# Fitting a nanobody to a sulfurtransferase

A protein surface that mixes aromatic rings, acids and amides poses an awkward chemical problem. A binder gains by covering the greasy parts, but every polar group it buries loses its water and needs a new partner. Our target, a sulfurtransferase from Gammaproteobacteria, presents such a surface across helices and loops.

Target sequence: MLLPDHRRIAVDQDGFLLSLTDWNAEVAAAIARADSIELTSAHWEIITLVQDFYQQTGLSPATRALVKLVAQQAGPDKGKSIYLMKLFGGKPALSISRIAGLPRPANCF

Starting nanobody: QLQLVESGGGLVQAGGSMRLSCAASRNMARWYKGWHRQAPGKQRELVAKIIMDWTKYADSVKGRFTISRDNTKNTVYLQMNSLKVEDTAVYYCAASESRFQFAYWGQGTQVTVSS

Folding the sequences together gives this model.
């Protein structure tokens, strides 16, 4: 993946980082922009929650766990599939983990 | 490779306000930035953090403290209003490009809130 400053970051065929240590906020923005997503404060709220969850558990949350995590940490209005799909598209657990620089969630295609 | 220097601490009466500043030696616009504090005999705790335009606060300071930044000055701020004696602590600025833990820390600035 080519960044705006011409640096190259290694990704797989689905756009997931091959090395998680390559992640920074510029990389996150580039991954999101490849899916036509401009990251806003609302996006960063969810990205940060999922990164914190990964740090604590070693897991990228699949859809059910993601909705529960967001409801608990950001409130029940945001812990809904329709809210997350508005921000991240039709596969929010997959897109969030990709943009957050985390491994694929289990059973998420 | 990143130096962080806090300023603005001191003595203030309860109910008063204070603004802390943290100057960085280089650009940190796209970095995680935050403030932590450590009261005597307690563990260091997160007070506030910011990434781009998103902020998060400890429950104990919500509505009273505001984190902000000025990327043209490589500076992050903590506005502290309605101060309480319990806010007495050494306040540390922290920053990281990585998402998992803060890598760079300032030396701290003392905030003392008197009744």
């Amino acid at each position: 993946m080519l960044l705006p400053d011409h640096r190259r970051i290694a990704v797989d065929q689905d756009g997931f980082l091959l090395s998680l240590t390559d992640w920074n906020a510029e990389v996150a923005a580039a991954i999101a922009r490849a899916d036509s997503i401009e990251l806003t404060s609302a996006h960063w709220e969810i990205i940060t929650l999922v990164q914190d969850f990964y740090q604590q558990t070693g897991l990228s949350p699949a859809t059910r766990a993601l909705v529960k995590l967001v409801a608990q940490q950001a409130g029940p209005d945001k812990g809904k599939s329709i809210y997350l799909m508005k921000l991240f598209g039709g596969k929010p657990a997959l897109s969030i983990s990709r943009i957050a620089g985390l491994p694929r969630p289990a059973n998420c295609f | 490779q990143l130096q962080l220097v806090e300023s603005g601490g001191g003595l203030v009466q309860a109910g008063g306000s204070m603004r802390l500043s943290c100057a960085a030696s280089r650009n940190m616009a796209r970095w995680y930035k935050g403030w932590h504090r450590q009261a005597p005999g307690k563990q260091r705790e997160l007070v506030a953090k910011i990434i781009m335009d998103w902020t998060k606060y400890a429950d104990s300071v919500k509505g009273r403290f505001t984190i902000s930044r000025d990327n043209t000055k490589n500076t992050v701020y903590l506005q502290m209003n309605s101060l309480k004696v319990e806010d007495t602590a050494v306040y540390y600025c922290a920053a990281s490009e990585s998402r998992f833990q803060f890598a760079y820390w300032g030396q701290g600035t003392q905030v003392t809130v008197s009744s």

The structures and verdicts here all come from computation, with no affinity measured at the bench. Each round compares a variant with the incumbent, the best design so far. Residues are numbered sequentially along each chain, without an antibody numbering scheme.

## Round 1

Q: What is the binding outcome of changing the binder's tryptophan 54 to asparagine?

A: A predicted reduction. Trp54, in the CDR2 loop, rests against the target's Trp44, Glu45 and Thr48. With asparagine, no reliable bound structure emerges. A small amide probably cannot replace a broad ring on this helix, and the starting design stays.

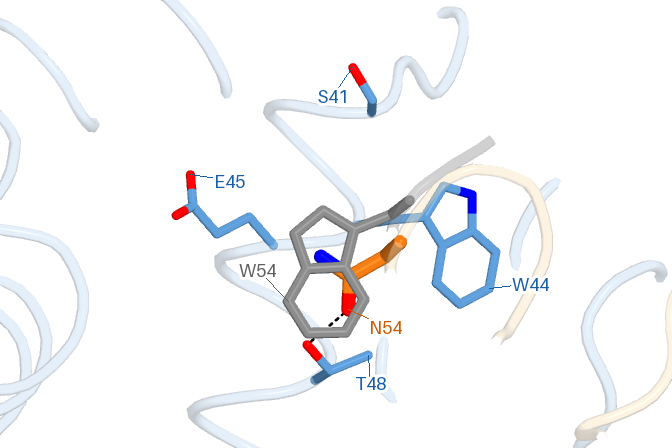
Tryptophan 54 to asparagine, with the old side chain gray, the new one orange, and target Ser41, Trp44, Glu45 and Thr48 blue. Each close-up shows one of several predicted models, with close polar atoms joined by dashes; the description keeps to bonds found in a majority of the models.

## Round 2

Q: Would tyrosine 32 to asparagine leave binding unaffected?

A: No, predicted binding drops sharply. In CDR1, Tyr32 lies against the target's Trp23 and hydrogen bonds to its Gln51. The variant cannot be placed with confidence, so it is unclear whether the ring or the hydroxyl is missed more. Tyr32 stays.

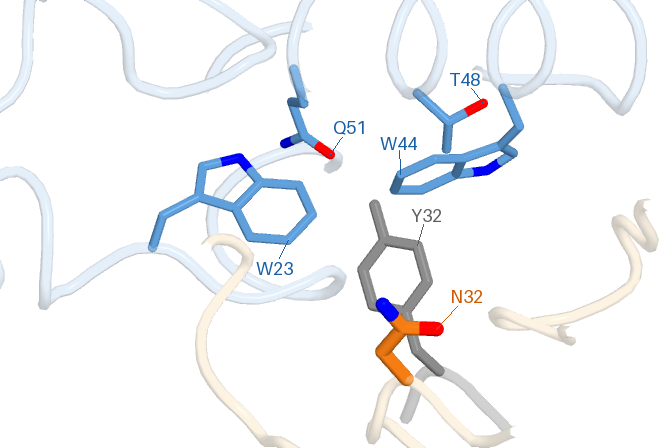
Tyrosine 32 to asparagine, beside target Trp23, Trp44, Thr48 and Gln51.

## Round 3

Q: Does the tryptophan 54 to tyrosine variant bind more tightly than the incumbent?

A: Yes, it is predicted to, and it becomes the incumbent. Tyrosine keeps tryptophan's contacts with target Trp44, Glu45 and Thr48, while the binder's Arg99 gains packing against target Leu20. The smaller ring may let the nanobody settle more comfortably.

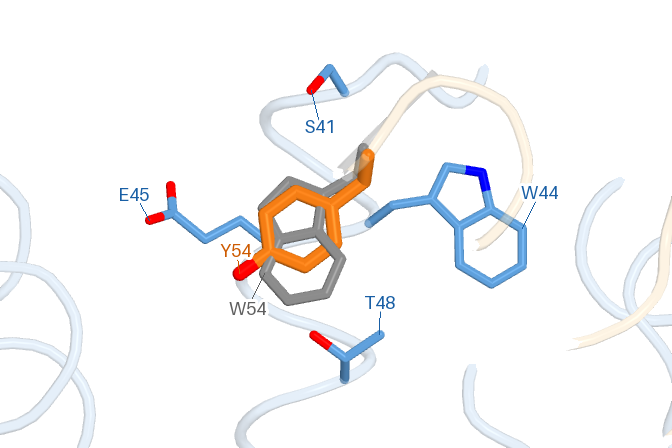
Tryptophan 54 to tyrosine, beside target Ser41, Trp44, Glu45 and Thr48.

## Round 4

Q: Is the phenylalanine 100 to isoleucine variant a weaker or stronger partner?

A: Stronger, by prediction, so Ile100 carries forward. Phe100, in CDR3, touches the target's Tyr54, Gln55 and Leu102, and its backbone hydrogen bonds to that glutamine. Isoleucine only grazes Gln55, and binder Arg99 loses a hydrogen bond to the backbone of target Leu20. These thinner contacts do not explain the gain.

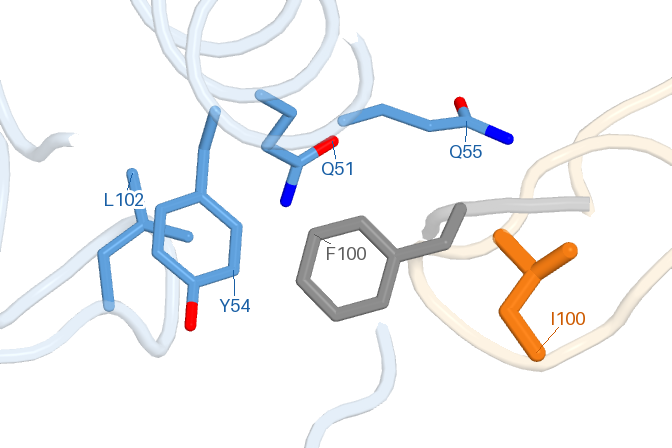
Phenylalanine 100 to isoleucine, near target Gln51, Tyr54, Gln55 and Leu102.

## Round 5

Q: Does methionine 52 to glutamate weaken or strengthen the binder's grip?

A: It strengthens the modelled grip, and Glu52 joins the incumbent. Both side chains lean from CDR2 onto target Trp44, and binder Arg30 now meets target Ala25. Glutamate may suit a partly exposed spot, offering its carbon stem to the ring and its charged tip to water.

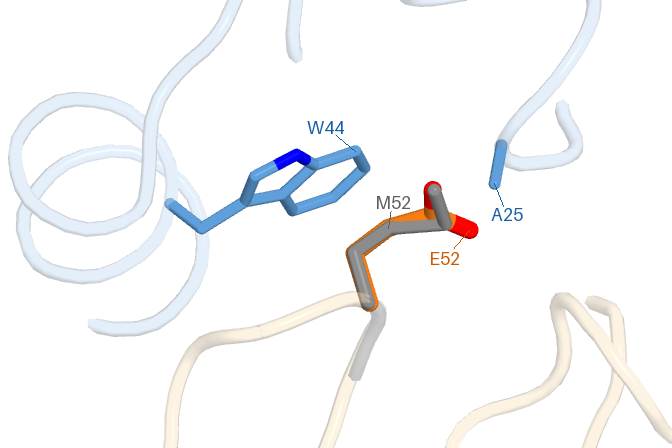
Methionine 52 to glutamate, with target Ala25 and Trp44.

## Round 6

Q: What does arginine 30 to asparagine do to binding?

A: It brings a large predicted reduction, so Arg30 stays. This CDR1 arginine rests on target Ala25. Asparagine instead touches target Asn24 and Glu26 and forms a backbone-to-backbone hydrogen bond with Ala25.

Other contacts shift too. The binder's Ile51 and Glu52 reach target Ala25, and its Arg99 reaches target Leu102, but packing is lost between binder Tyr54 and target Ser41 and between binder Glu97 and target Asn24. The new contacts may come at the price of a poorer overall fit.

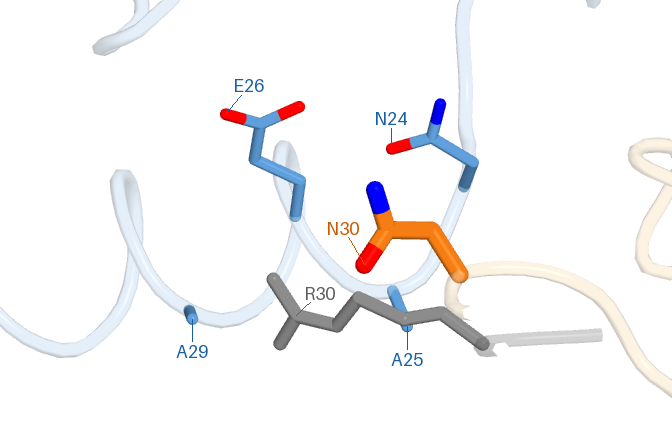
Arginine 30 to asparagine, facing target Asn24, Ala25, Glu26 and Ala29.

## Round 7

Q: Is it true that pairing arginine 30 to asparagine with isoleucine 100 to phenylalanine would leave binding unaffected?

A: No, computed binding falls steeply, and neither mutation is kept. Asn30 only brushes target Ala25 and Glu26, while Phe100 turns a glancing contact into packing against target Tyr54 and Gln55. The binder's own Tyr54 again loses target Ser41. Asn30 is the likelier cause, since it is so costly alone.

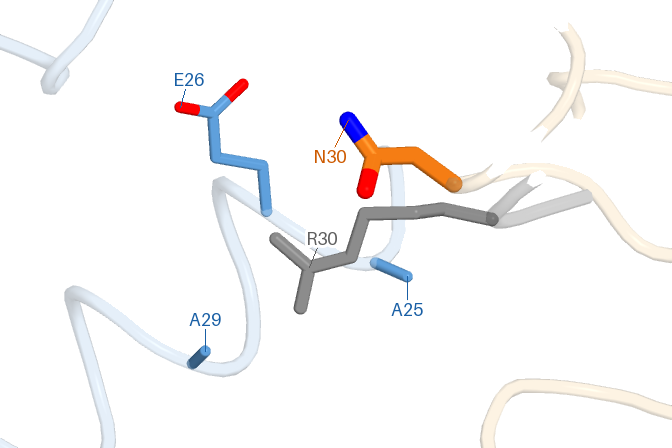
Arginine 30 to asparagine, near target Ala25, Glu26 and Ala29.

## Round 8

Q: Does isoleucine 100 to phenylalanine alone give tighter binding than the incumbent's?

A: No, predicted binding is about as tight, and Ile100 stays. Where isoleucine skims target Gln55, phenylalanine makes a backbone hydrogen bond to it and contacts target Tyr54 and Leu102, to no clear benefit. This supports blaming Asn30 in round 7. It also suggests that isoleucine's earlier advantage depends on the surrounding sequence, which now includes Glu52.

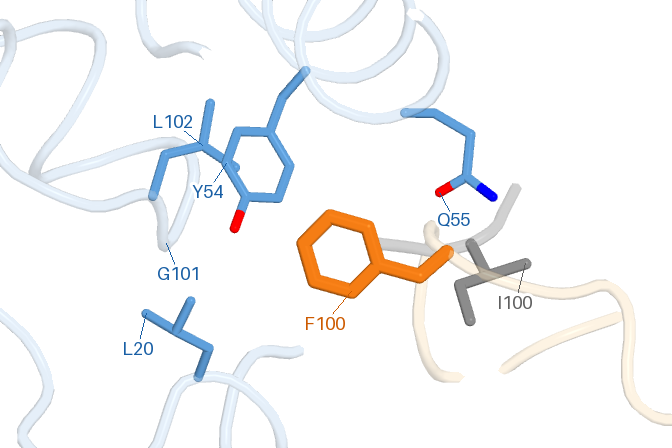
Isoleucine 100 to phenylalanine, among target Leu20, Tyr54, Gln55 and Leu102.

## Round 9

Q: Does arginine 30 to tyrosine make a weaker or stronger partner?

A: Weaker, according to the prediction, so Arg30 remains. Tyrosine keeps the contact with target Ala25, adds a hydrogen bond between their backbones and spreads onto target Asn24 and Glu26. The binder's Ile51 and Glu52 also reach that alanine. However, binder Glu97 loses both its hydrogen bond and its packing with target Asn24, which may outweigh the gains.

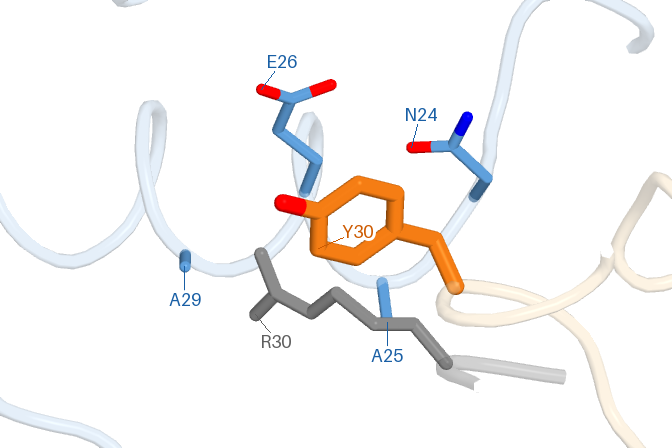
Arginine 30 to tyrosine, facing target Asn24, Ala25, Glu26 and Ala29.

## Round 10

Q: Does glutamine 101 to tyrosine loosen or tighten the grip?

A: It greatly loosens the predicted grip and is dropped. Gln101, in CDR3, hydrogen bonds to target Asp52, whereas tyrosine lies against target Gln55. New contacts from binder Glu52 to target Ala25 and from binder Arg99 to target Leu102 do not compensate. The lost polar pairing or the ring's bulk could be responsible.

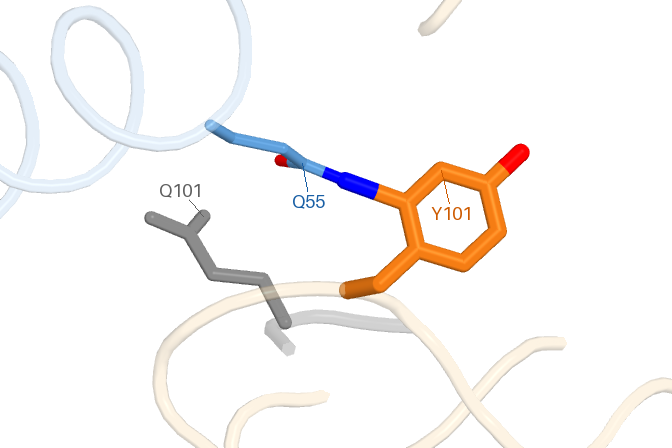
Glutamine 101 to tyrosine near target Gln55, with the old binder laid onto the new pose.

## Round 11

Q: What is the outcome of combining lysine 49 to tyrosine with lysine 56 to threonine?

A: A predicted improvement, and both CDR2 mutations enter the incumbent. Lys49 forms a salt bridge with target Asp52, while Tyr49 sits against target Thr48. Lys56 hardly reaches target Gln73, and Thr56 has no consistent contact.

The interface regroups around target Thr48. The binder's Tyr32 moves its hydrogen bond there from target Gln51, and its Arg99 packs there as its Tyr54 lets go. Binder Ser98 replaces Arg99 against target Trp23. A salt bridge can evidently be traded away, though neither mutation can be credited alone.

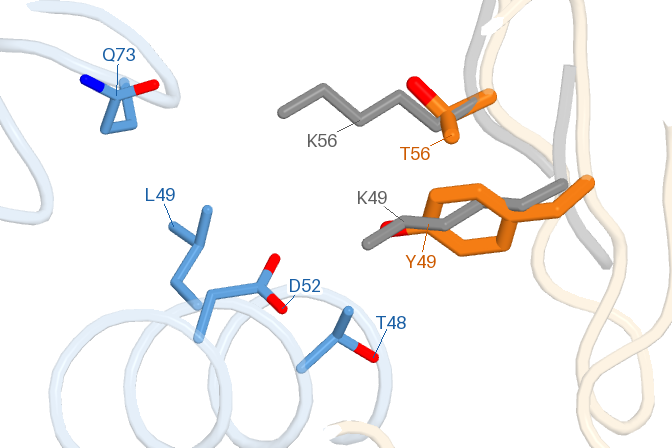
Lysine 49 to tyrosine and lysine 56 to threonine, with target Thr48, Leu49, Asp52 and Gln73.

## Round 12

Q: Would binding be unaffected by tyrosine 32 to phenylalanine?

A: No, it is expected to drop, and Tyr32 is retained. Phenylalanine preserves the ring contacts with target Trp23 and Thr48 but lacks the hydroxyl that hydrogen bonds to Thr48. Binder Arg99 loses its packing there too. Since the side chains differ by a single oxygen, the hydrogen bond probably matters.

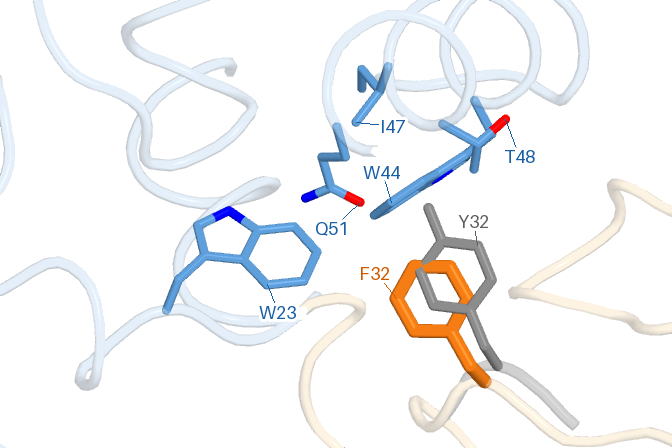
Tyrosine 32 to phenylalanine, among target Trp23, Trp44, Ile47, Thr48 and Gln51.

## Round 13

Q: Does the glutamate 52 to leucine variant bind more tightly than the incumbent?

A: No, far less tightly in the prediction, so Glu52 stays. Both residues touch target Trp44, but the contact between binder Arg30 and target Ala25, which arrived with glutamate, disappears. That alone hardly explains so large a fall. With methionine also ranking below glutamate, this position may prefer a polar or charged tip.

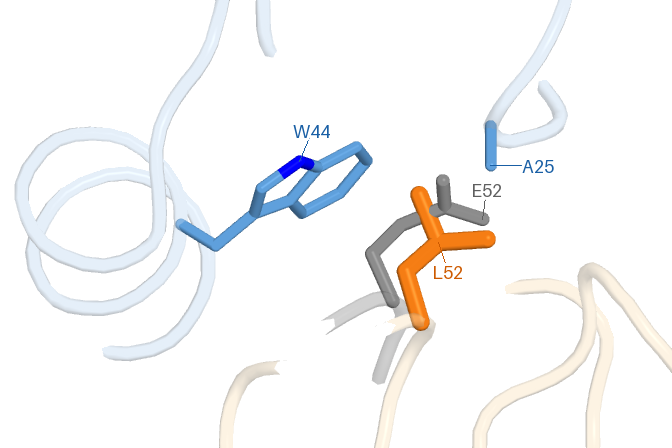
Glutamate 52 to leucine, with target Ala25 and Trp44.

## Round 14

Q: Is the binder a weaker or stronger partner after changing its tyrosine 54 to phenylalanine?

A: Apparently neither, as modelled, and the incumbent stands. Both rings cover target Ser41, Trp44 and Glu45. In contrast to position 32, the hydroxyl here seems dispensable.

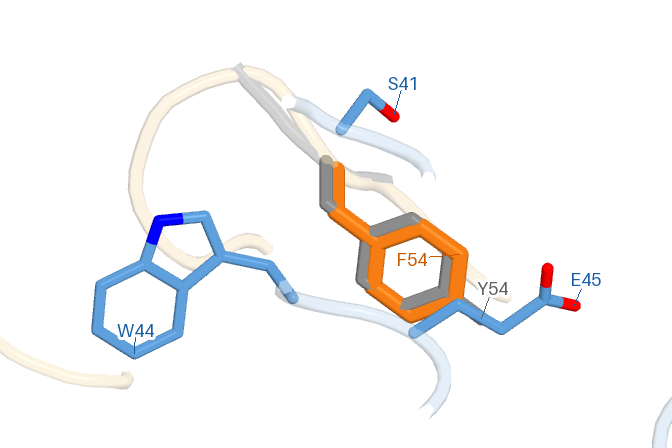
Tyrosine 54 to phenylalanine, beside target Ser41, Trp44 and Glu45.

## Round 15

Q: Do arginine 30 to tryptophan and tyrosine 54 to histidine together weaken or strengthen the grip?

A: Neither: the computed grip is essentially unchanged, and the pair is not adopted. Trp30 touches target Ala25 and Glu26, as Arg30 does in this incumbent. His54 keeps the ring contacts with target Ser41, Trp44 and Glu45 and adds hydrogen bonds to the serine's side chain and backbone. Both mutations could be neutral, or their effects could cancel.

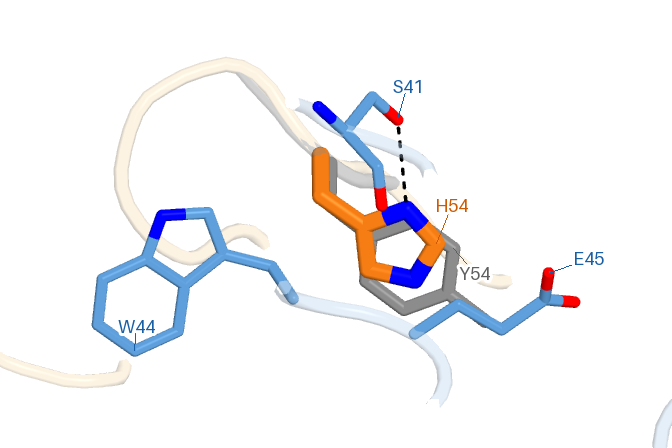
Tyrosine 54 to histidine, beside target Ser41, Trp44 and Glu45.

## Round 16

Q: What is the binding outcome of changing the binder's tyrosine 54 to arginine?

A: A large predicted reduction, so tyrosine stays. Its ring lies across target Ser41, Trp44 and Glu45, whereas the arginine variant finds no dependable placement. A positive charge looks attractive beside a glutamate, but this patch seems to favor an aromatic face.

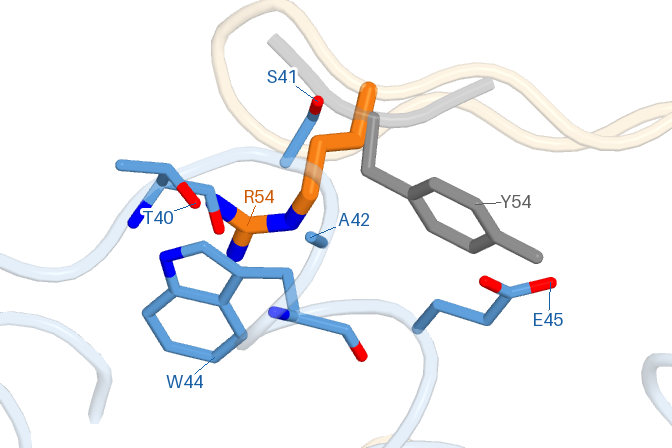
Tyrosine 54 to arginine near target Ser41, Trp44 and Glu45, with the variant laid onto the earlier design's pose.

## What this target wants

The best design is the incumbent from round 11, which ranks far above the start and has a confidently predicted interface. It differs from the start in carrying Tyr49, Glu52, Tyr54, Thr56 and Ile100.

Final sequence: QLQLVESGGGLVQAGGSMRLSCAASRNMARWYKGWHRQAPGKQRELVAYIIEDYTTYADSVKGRFTISRDNTKNTVYLQMNSLKVEDTAVYYCAASESRIQFAYWGQGTQVTVSS

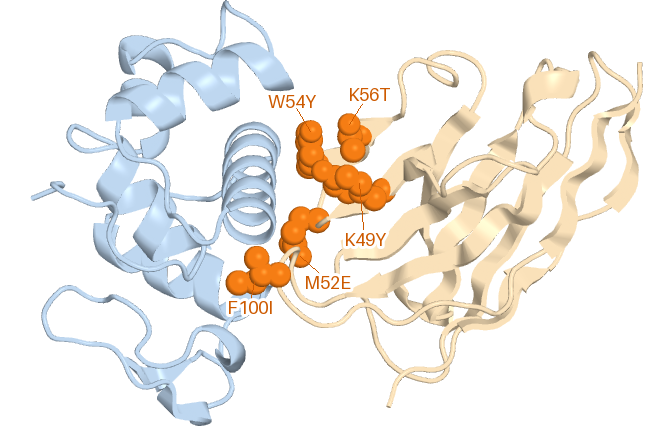
The final complex, with the target pale blue, the binder pale orange and the side chains that differ from the start as orange spheres.

The predictions favor aromatic rings along the target helix bearing Trp44 and Thr48. Binder position 32 does best with tyrosine, which supplies both packing and a hydrogen bond. At binder position 54, tyrosine and phenylalanine serve about equally, while tryptophan trails tyrosine. Tyr49 also meets this helix, though it is supported only together with Thr56.

Around these rings, the predictions favor glutamate at binder position 52 against target Trp44, and arginine at 30 against target Ala25 and Glu26. Tryptophan at 30 holds level in its only test, alongside His54. In the final CDR3, Arg99 forms a salt bridge with target Asp52, and Gln101 hydrogen bonds to the backbone of target Trp23. Between them, Ile100 covers target Gln51, Tyr54 and Gln55, at a position where phenylalanine can also serve.

The binder substitutions to avoid, on these predictions, are asparagine at 30, 32 or 54, tyrosine at 30 or 101, phenylalanine at 32, leucine at 52 and arginine at 54. Extra contacts alone are a poor guide here: the favored designs keep their rings against the helix and preserve the polar side chains around them.